Designing a minibinder for a bacterial polyketide cyclase family protein

The target is a bacterial protein of the polyketide cyclase / dehydrase and lipid transport family, or possibly one domain of it.

Target sequence: MILRDSVKIEAAPEAVFGFFEDMESNYLEWHPDHVVFQWVSGRGLKEGNAFYFEEYIRGKLFKKRVAFTRITPGRHIEFAPTFWLMRFFLPRMLFRMEPQPGGCEFIAEIHLRLGPLARRANAKDLDAVREHMRVEGVNIKRIVEARADGSLGEGE

Starting binder, our first baseline: GIEEEFEELGDEYVENETVRRYLLTQFKRIVEYAEELEDIDEFDEDEADQFMNIFEGFPEDEQEFVRAMLEKLKEYVERVKERRRRR

Predicted complex (target, then binder):
């Protein structure tokens, strides 16, 4: 099962990738339900580096530790839970920036290994995750495009 | 082995055949996944709670079955790590 959302961003793929290079500064800005971001092994977008984060989904606090599994500069950011048992259920989480005329398409995916009974039992939480992904995409679009206009980037 | 231990727990905890078979199949697949990993680590109560969140929407008897299987999985992880140290 794959949860997917995408949005067109009128900025270069490298600008979107750069937003994620500064996750420590940007994490709380891109969704109102984001609570904590901390590097826990290494720092930055490099395979094997790990971070811890907290967010609310449908009013419940989720605490996650993940490590990067694949990084392609300007194109692809992939990570998975460091806890092996959770990785069985959540093998891949990714962001992708695909170049397009006038900017890029920003794609977010969450890959889940859930059978029919677990999907039904989690249906409301899965719907909330889809909405959370959509809001993140809209917010990242707004922030990155505004920085490209210079209105947010002034004073950096 | 551990699959037989899971089967015995299933008979004790869950009457619904469809649900019992589903949960047993999931834990069999988890064990198969664990056998392929180079490094598996023991997990603490916080990590066990994260895992149990997946089953929060299940009836309580089914959640108790999952908890019992998770305890057997902890023991299994210890056995796998011990076996690998002796190689």
């Amino acid at each position: 099962m794959i949860l997917r959302d995408s949005v067109k961003i009128e900025a270069a793929p490298e600008a979107v990738f750069g937003f994620f290079e500064d996750m420590e500064s940007n994490y709380l800005e891109w969704h109102p339900d984001h609570v904590v971001f901390q590097w826990v092994s290494g720092r930055g977008l490099k395979e094997g580096n790990a971070f811890y984060f907290e967010e609310y989904i449908r009013g419940k606090l989720f605490k996650k530790r993940v490590a990067f599994t694949r990084i392609t500069p300007g194109r692809h950011i992939e990570f998975a839970p460091t806890f092996w048992l959770m990785r069985f259920f959540l093998p891949r989480m990714l962001f992708r920036m695909e170049p397009q005329p006038g900017g890029c398409e920003f794609i977010a995916e969450i890959h889940l290994r859930l059978g029919p009974l677990a999907r039904r039992a989690n249906a409301k939480d899965l719907d909330a995750v889809r909405e959370h992904m959509r809001v993140e995409g809209v917010n990242i679009k707004r922030i990155v495009e505004a920085r490209a206009d210079g209105s947010l980037g002034e004073g950096e | 082995g551990i699959e037989e231990e899971f089967e015995e727990l299933g008979d004790e905890y869950v009457e619904n055949e469809t649900v019992r078979r589903y949960l047993l199949t999931q834990f069999k697949r988890i064990v198969e996944y664990a056998e392929e990993l180079e490094d598996i680590d023991e997990f603490d109560e916080d990590e066990a709670d994260q895992f149990m969140n997946i089953f929060e929407g299940f009836p309580e008897d089914e959640q108790e079955f999952v908890r019992a299987m998770l305890e057997k999985l902890k023991e299994y992880v210890e056995r796998v790590k011990e076996r690998r140290r002796r190689r």

Every structure and effect on binding here is a computed prediction, not a measurement.

All told, the R29K/F55L variant is predicted to bind more weakly than the baseline. In the binder's second helix, K29 keeps arginine's contact with target F88 and no longer sits near the like charge of target R113. In the third helix, F55 only grazes target F89, and L55 has no steady partner. Nearby, binder F51 loses target L85, so the cost may be indirect. We keep the baseline unless a variant improves on it.

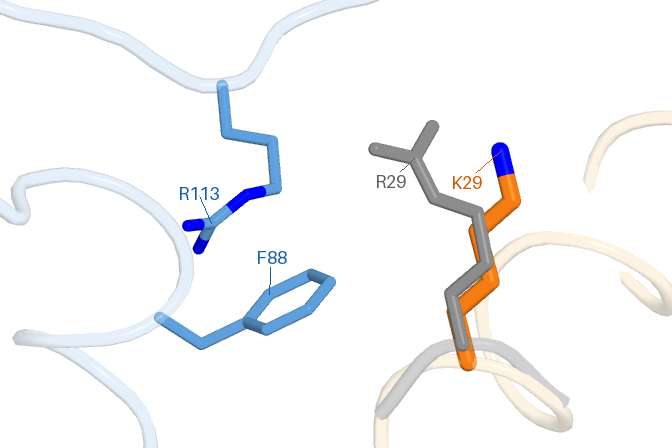
R29K beside target F88 and R113, with the old side chain in gray, the new in orange and target residues in blue. Only one of the repeated predictions is pictured each time, with dashes for its possible hydrogen bonds; some don't hold up in repeat predictions, and the text doesn't count them.

With F43V/F58L, the binder is expected to rank far below the baseline. Both phenylalanines lie in loops, F43 against target F83 and W84, and F58 against target L117, A118 and A121. The variant cannot be placed reliably on the target, so lost hydrophobic bulk is only a plausible explanation.

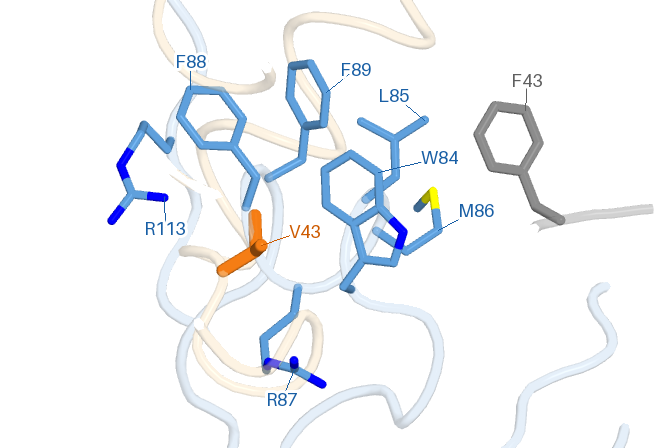
F43V, with the variant superimposed on the baseline pose, and target W84 through F89 and R113.

Carrying Y33R/F43L, the binder forms a much weaker predicted interaction. In the second helix, Y33 lies against target W84 and F88 and hydrogen bonds to target R87, whereas R33 keeps only F88. L43 retains target F83 but loses W84. Either missing ring could matter on so aromatic a surface.

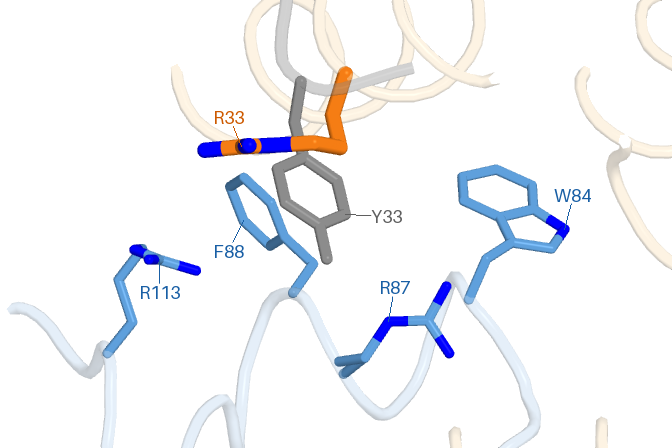
Y33R with target W84, R87, F88 and R113.

The A34E/I54L variant is predicted to bind worse. Position 34, in the second helix, still touches target W84, but now brings a charge to a largely nonpolar ring, which may be unfavorable. In the third helix, L54 keeps target F89 and a backbone hydrogen bond to target N122, but loses isoleucine's contact with target M86.

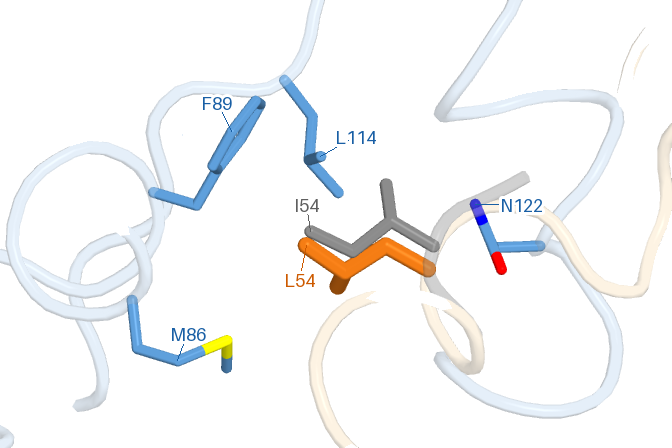
I54L with target M86, F89, L114 and N122.

All told, the I40V/E56K variant shows about the same computed binding. In its loop, the smaller V40 still reaches target W84. Loop residue 56 trades a salt bridge with target K60 for one with target D125, while sitting near the positive target residues R58 and K60. With both charges on offer, this site seems to accept either sign.

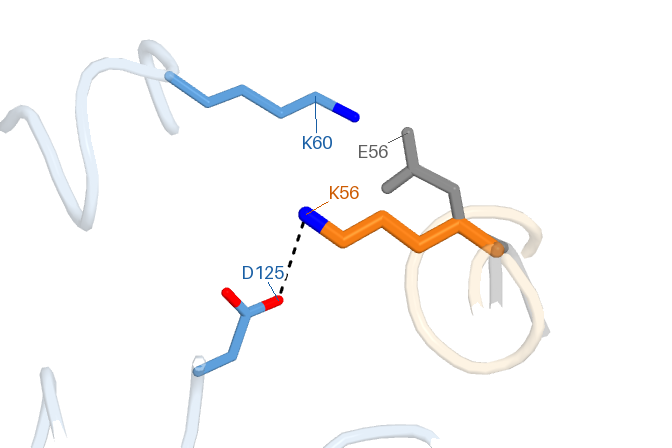
E56K with target K60 and D125.

With Y33L/L73A, the binder falls far below the baseline in predicted binding. L33 keeps target F88 but gives up W84 and the hydrogen bond to R87. In the fourth helix, L73 touches target W84 and L85, while A73 reaches only W84. Together, the smaller side chains probably cover this hydrophobic patch less well.

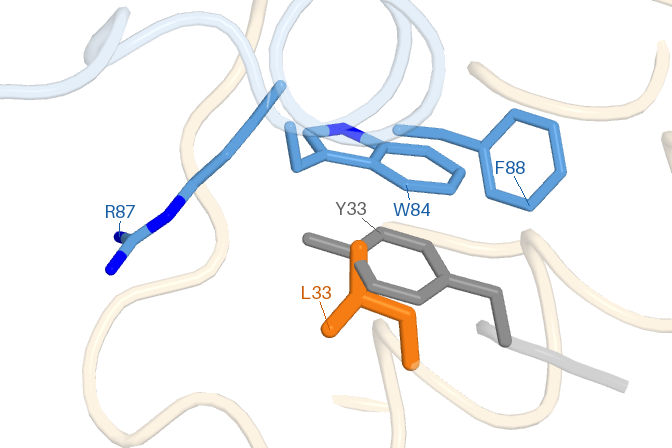
Y33L with target W84, R87 and F88.

Carrying F43M/G57F, the binder forms a far weaker modelled interaction. M43 holds target F83 but not W84, while F57 rests on target A121, which glycine only brushed. Every variant lacking a ring at 43 has so far fared badly, though replacing a flexible loop glycine could also strain the backbone.

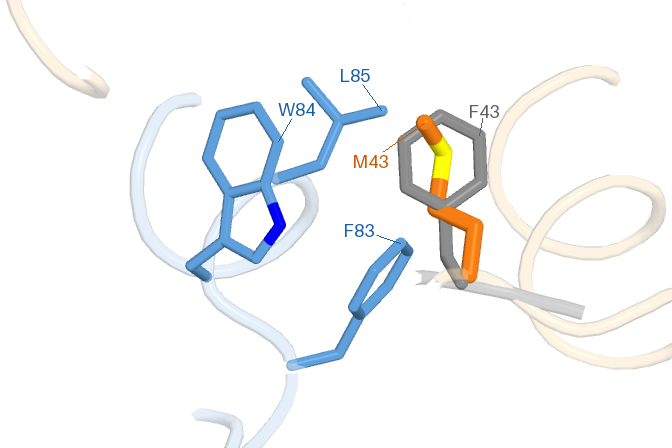
F43M with target F83, W84 and L85.

The F51Y/F55L variant is expected to bind worse. In the third helix, F51 meets target L85 and F89, whereas Y51 meets M86 and F89, bringing a hydroxyl to nonpolar neighbors. L55 again finds no steady partner, and binder I54 loses target M86 and F89. F55L has now appeared in two weaker variants, but never alone.

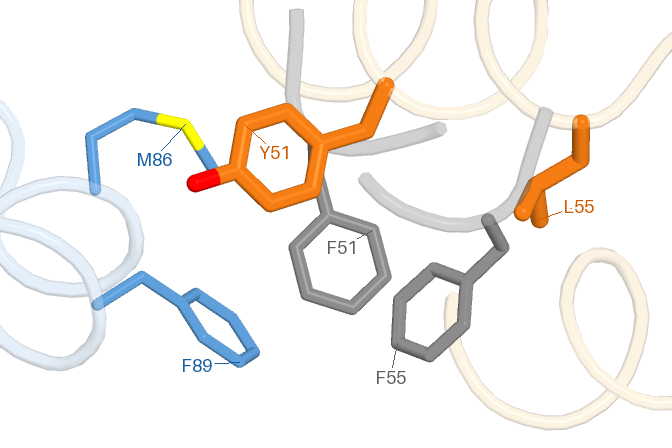
F51Y/F55L with target M86 and F89, the old binder superimposed on the new pose.

All told, the F58D/L70Y variant is predicted to bind much more weakly. D58 loses the ring's hold on target L117, A118 and A121, a nonpolar patch ill suited to a carboxylate. In the fourth helix, Y70 makes fuller contact with target L85 than leucine did, which either fails to compensate or brings its own cost.

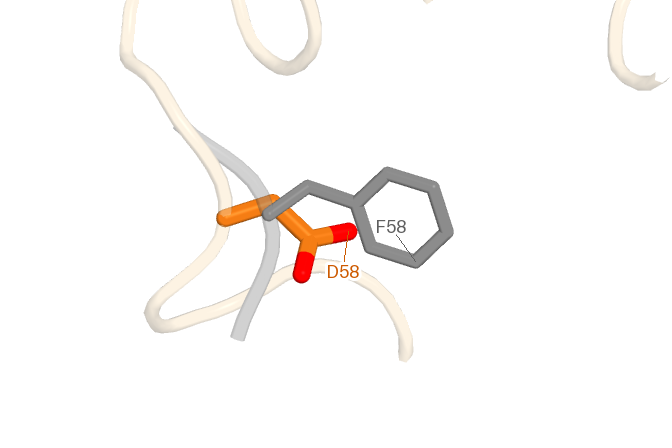
F58D, the old binder superimposed on the new pose, with no target residue near enough to draw.

With Q26L/F51L, the binder is predicted to rank above the baseline. In the second helix, polar Q26 hardly reaches target F88 and F89, while L26 settles against both. L51 keeps target L85 and F89 and adds M86. Elsewhere, binder E47 gains a hydrogen bond to the backbone of target R65. Better hydrophobic fit is a reasonable inference, though we cannot divide the credit. Both mutations enter the baseline.

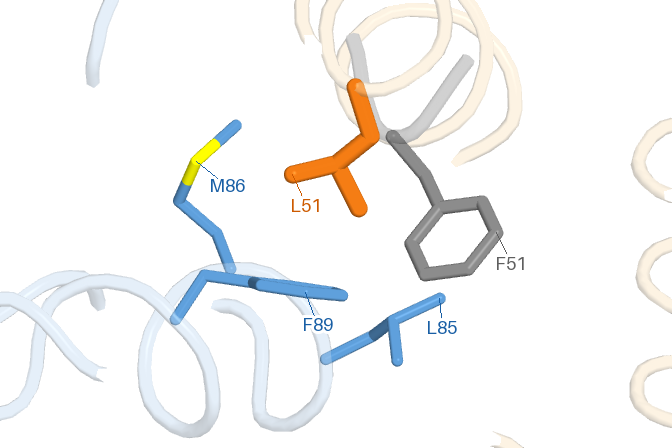
F51L with target L85, M86 and F89.

Carrying Y22F/Y33F, the binder forms a predicted interaction that roughly matches the new baseline's. In the second helix, F22 touches target G115 and L117 as tyrosine did. F33 keeps target W84 and F88 but loses the hydrogen bond to R87. The rings appear to matter more than the hydroxyls. The baseline retains both tyrosines.

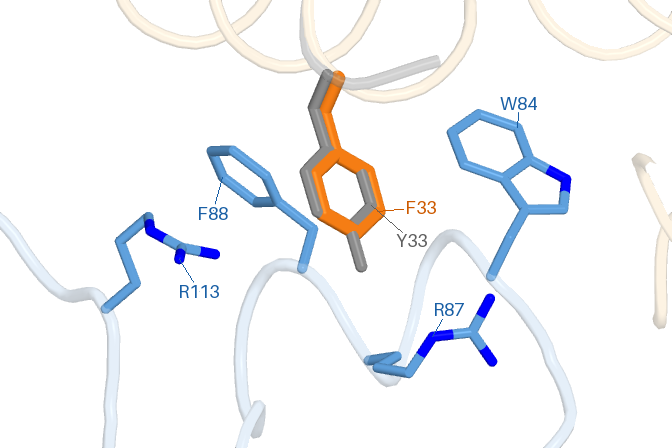
Y33F with target W84, R87, F88 and R113.

The R29K/D41E variant is computed to bind about as well. K29 preserves the contact with target F88. Loop residue D41 only skims target T82 and W84, whereas E41 leans on W84, hydrogen bonds to its backbone and forms a salt bridge with target R87. The contacts do not explain why these additions bring no gain.

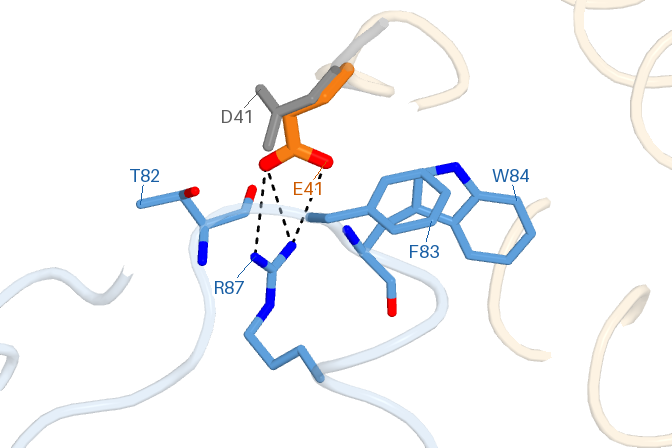
D41E with target T82, F83, W84 and R87.

All told, the Y33F/E56S variant leaves predicted binding about the same. F33 again keeps its aromatic partners without bonding to target R87, and S56 replaces the salt bridge to target K60 with a hydrogen bond. Neither original polar interaction looks essential.

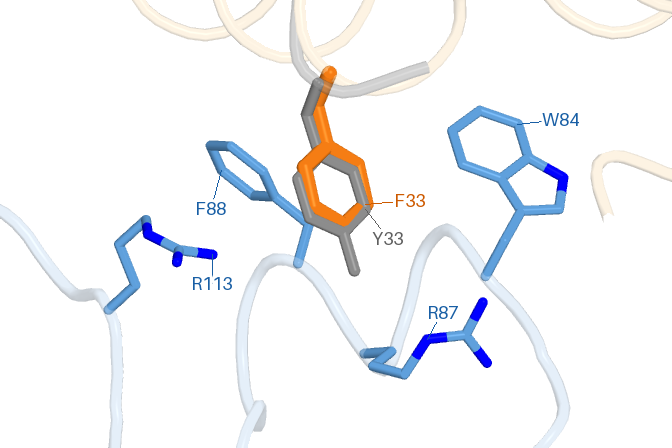
Y33F beside target W84, R87, F88 and R113.

With D41S/F43W, the binder is expected to rank above the baseline. Where aspartate made only glancing contact, the small S41 hydrogen bonds to the backbone of target T82 and W84. W43 keeps target F83 and L85 while losing W84, and binder A48 now reaches target F83. This suggests that aromatic bulk at 43 matters more than touching W84 itself, although serine may contribute the gain. Both mutations are carried forward.

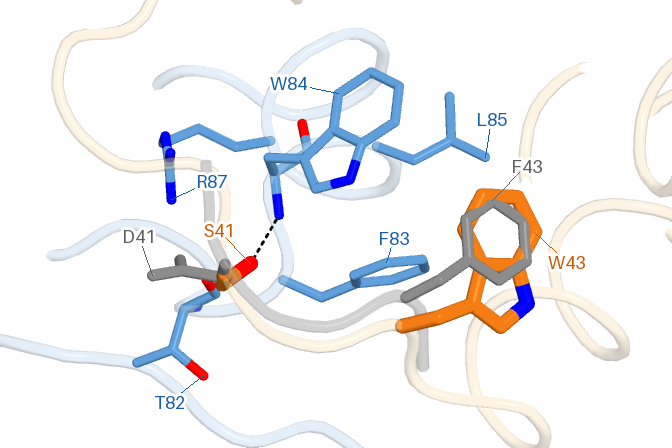
D41S/F43W with target T82, F83, W84, L85 and R87.

Carrying I40M/L51F, the binder forms a weaker predicted interaction than this baseline. M40 touches target W84 as isoleucine did. Restoring F51 keeps target L85 and F89 but drops M86, while binder W43 loses target L85 and binder A48 loses target F83. Leucine may let its neighbors fit better, but methionine could share the blame.

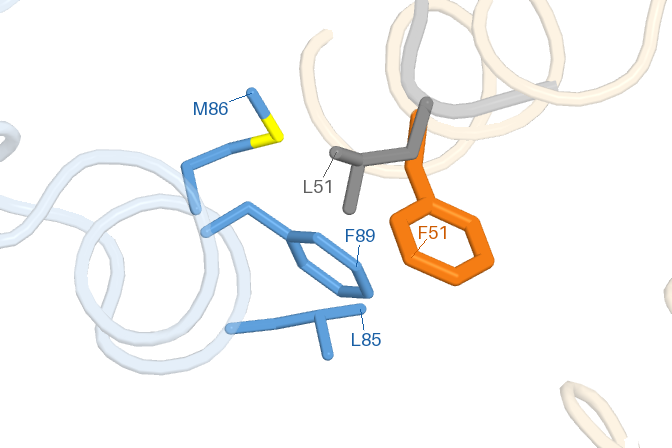
L51F with target L85, M86 and F89.

The Y22L/L73Y variant is predicted to bind far worse. L22 loses tyrosine's contacts with target G115 and L117, and Y73 keeps target W84 but loses L85. Leucine may be too short at one site, or tyrosine too bulky at the other.

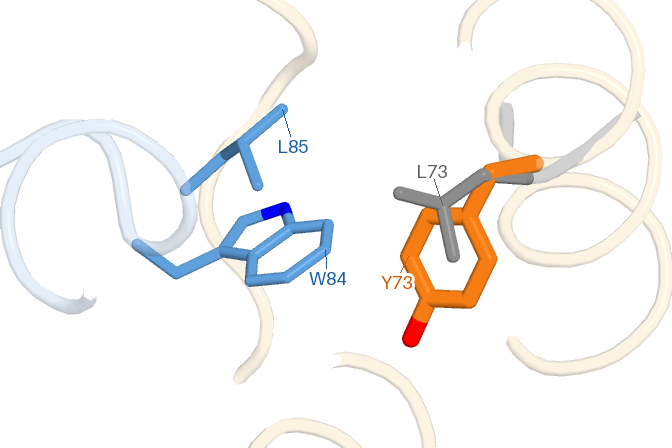
L73Y with target W84 and L85.

All told, the Q50D/L73M variant is computed to bind more weakly. In the third helix, D50 keeps the hydrogen bond to the backbone of target K63, but rests against target F62 instead of K63. M73 touches target W84 without L85. Alanine and tyrosine at 73 lost the same contact, suggesting that leucine's shape suits this site.

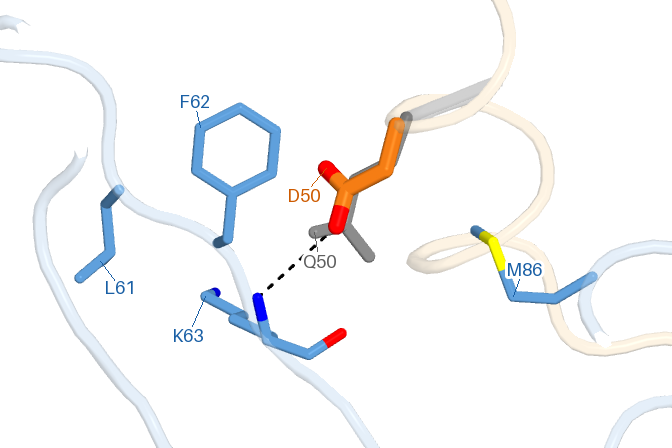
Q50D with target L61, F62, K63 and M86.

The best design carries Q26L/D41S/F43W/F51L and is predicted to bind better than the start, with a confidently modelled interface.

Final sequence: GIEEEFEELGDEYVENETVRRYLLTLFKRIVEYAEELEDISEWDEDEADQLMNIFEGFPEDEQEFVRAMLEKLKEYVERVKERRRRR

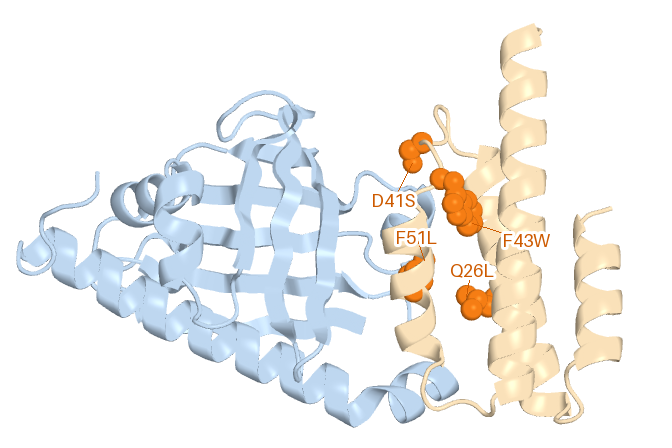
The final complex, with the target in pale blue, the binder in pale orange and side chains that differ from the start as orange spheres.

The predictions favor a binder that wraps the target's hydrophobic stretch of F83, W84, L85, M86, F88 and F89. Binder I30, Y33, A34, L37, I40, L73 and V77 surround target W84. Because mutations came in pairs, individual preferences remain inferences: leucine at binder positions 26, 51 and 73, and aromatic rings at 22, 33, 43 and 58, with tryptophan at 43 doing best alongside a backbone-bonding serine at 41. The hydroxyls at 22 and 33 and the charge at 56 appear negotiable.

The predictions argue against removing those rings, placing acids against nonpolar surfaces at 34 or 58, and replacing binder L73 or F55. They favor close hydrophobic fit over extra salt bridges.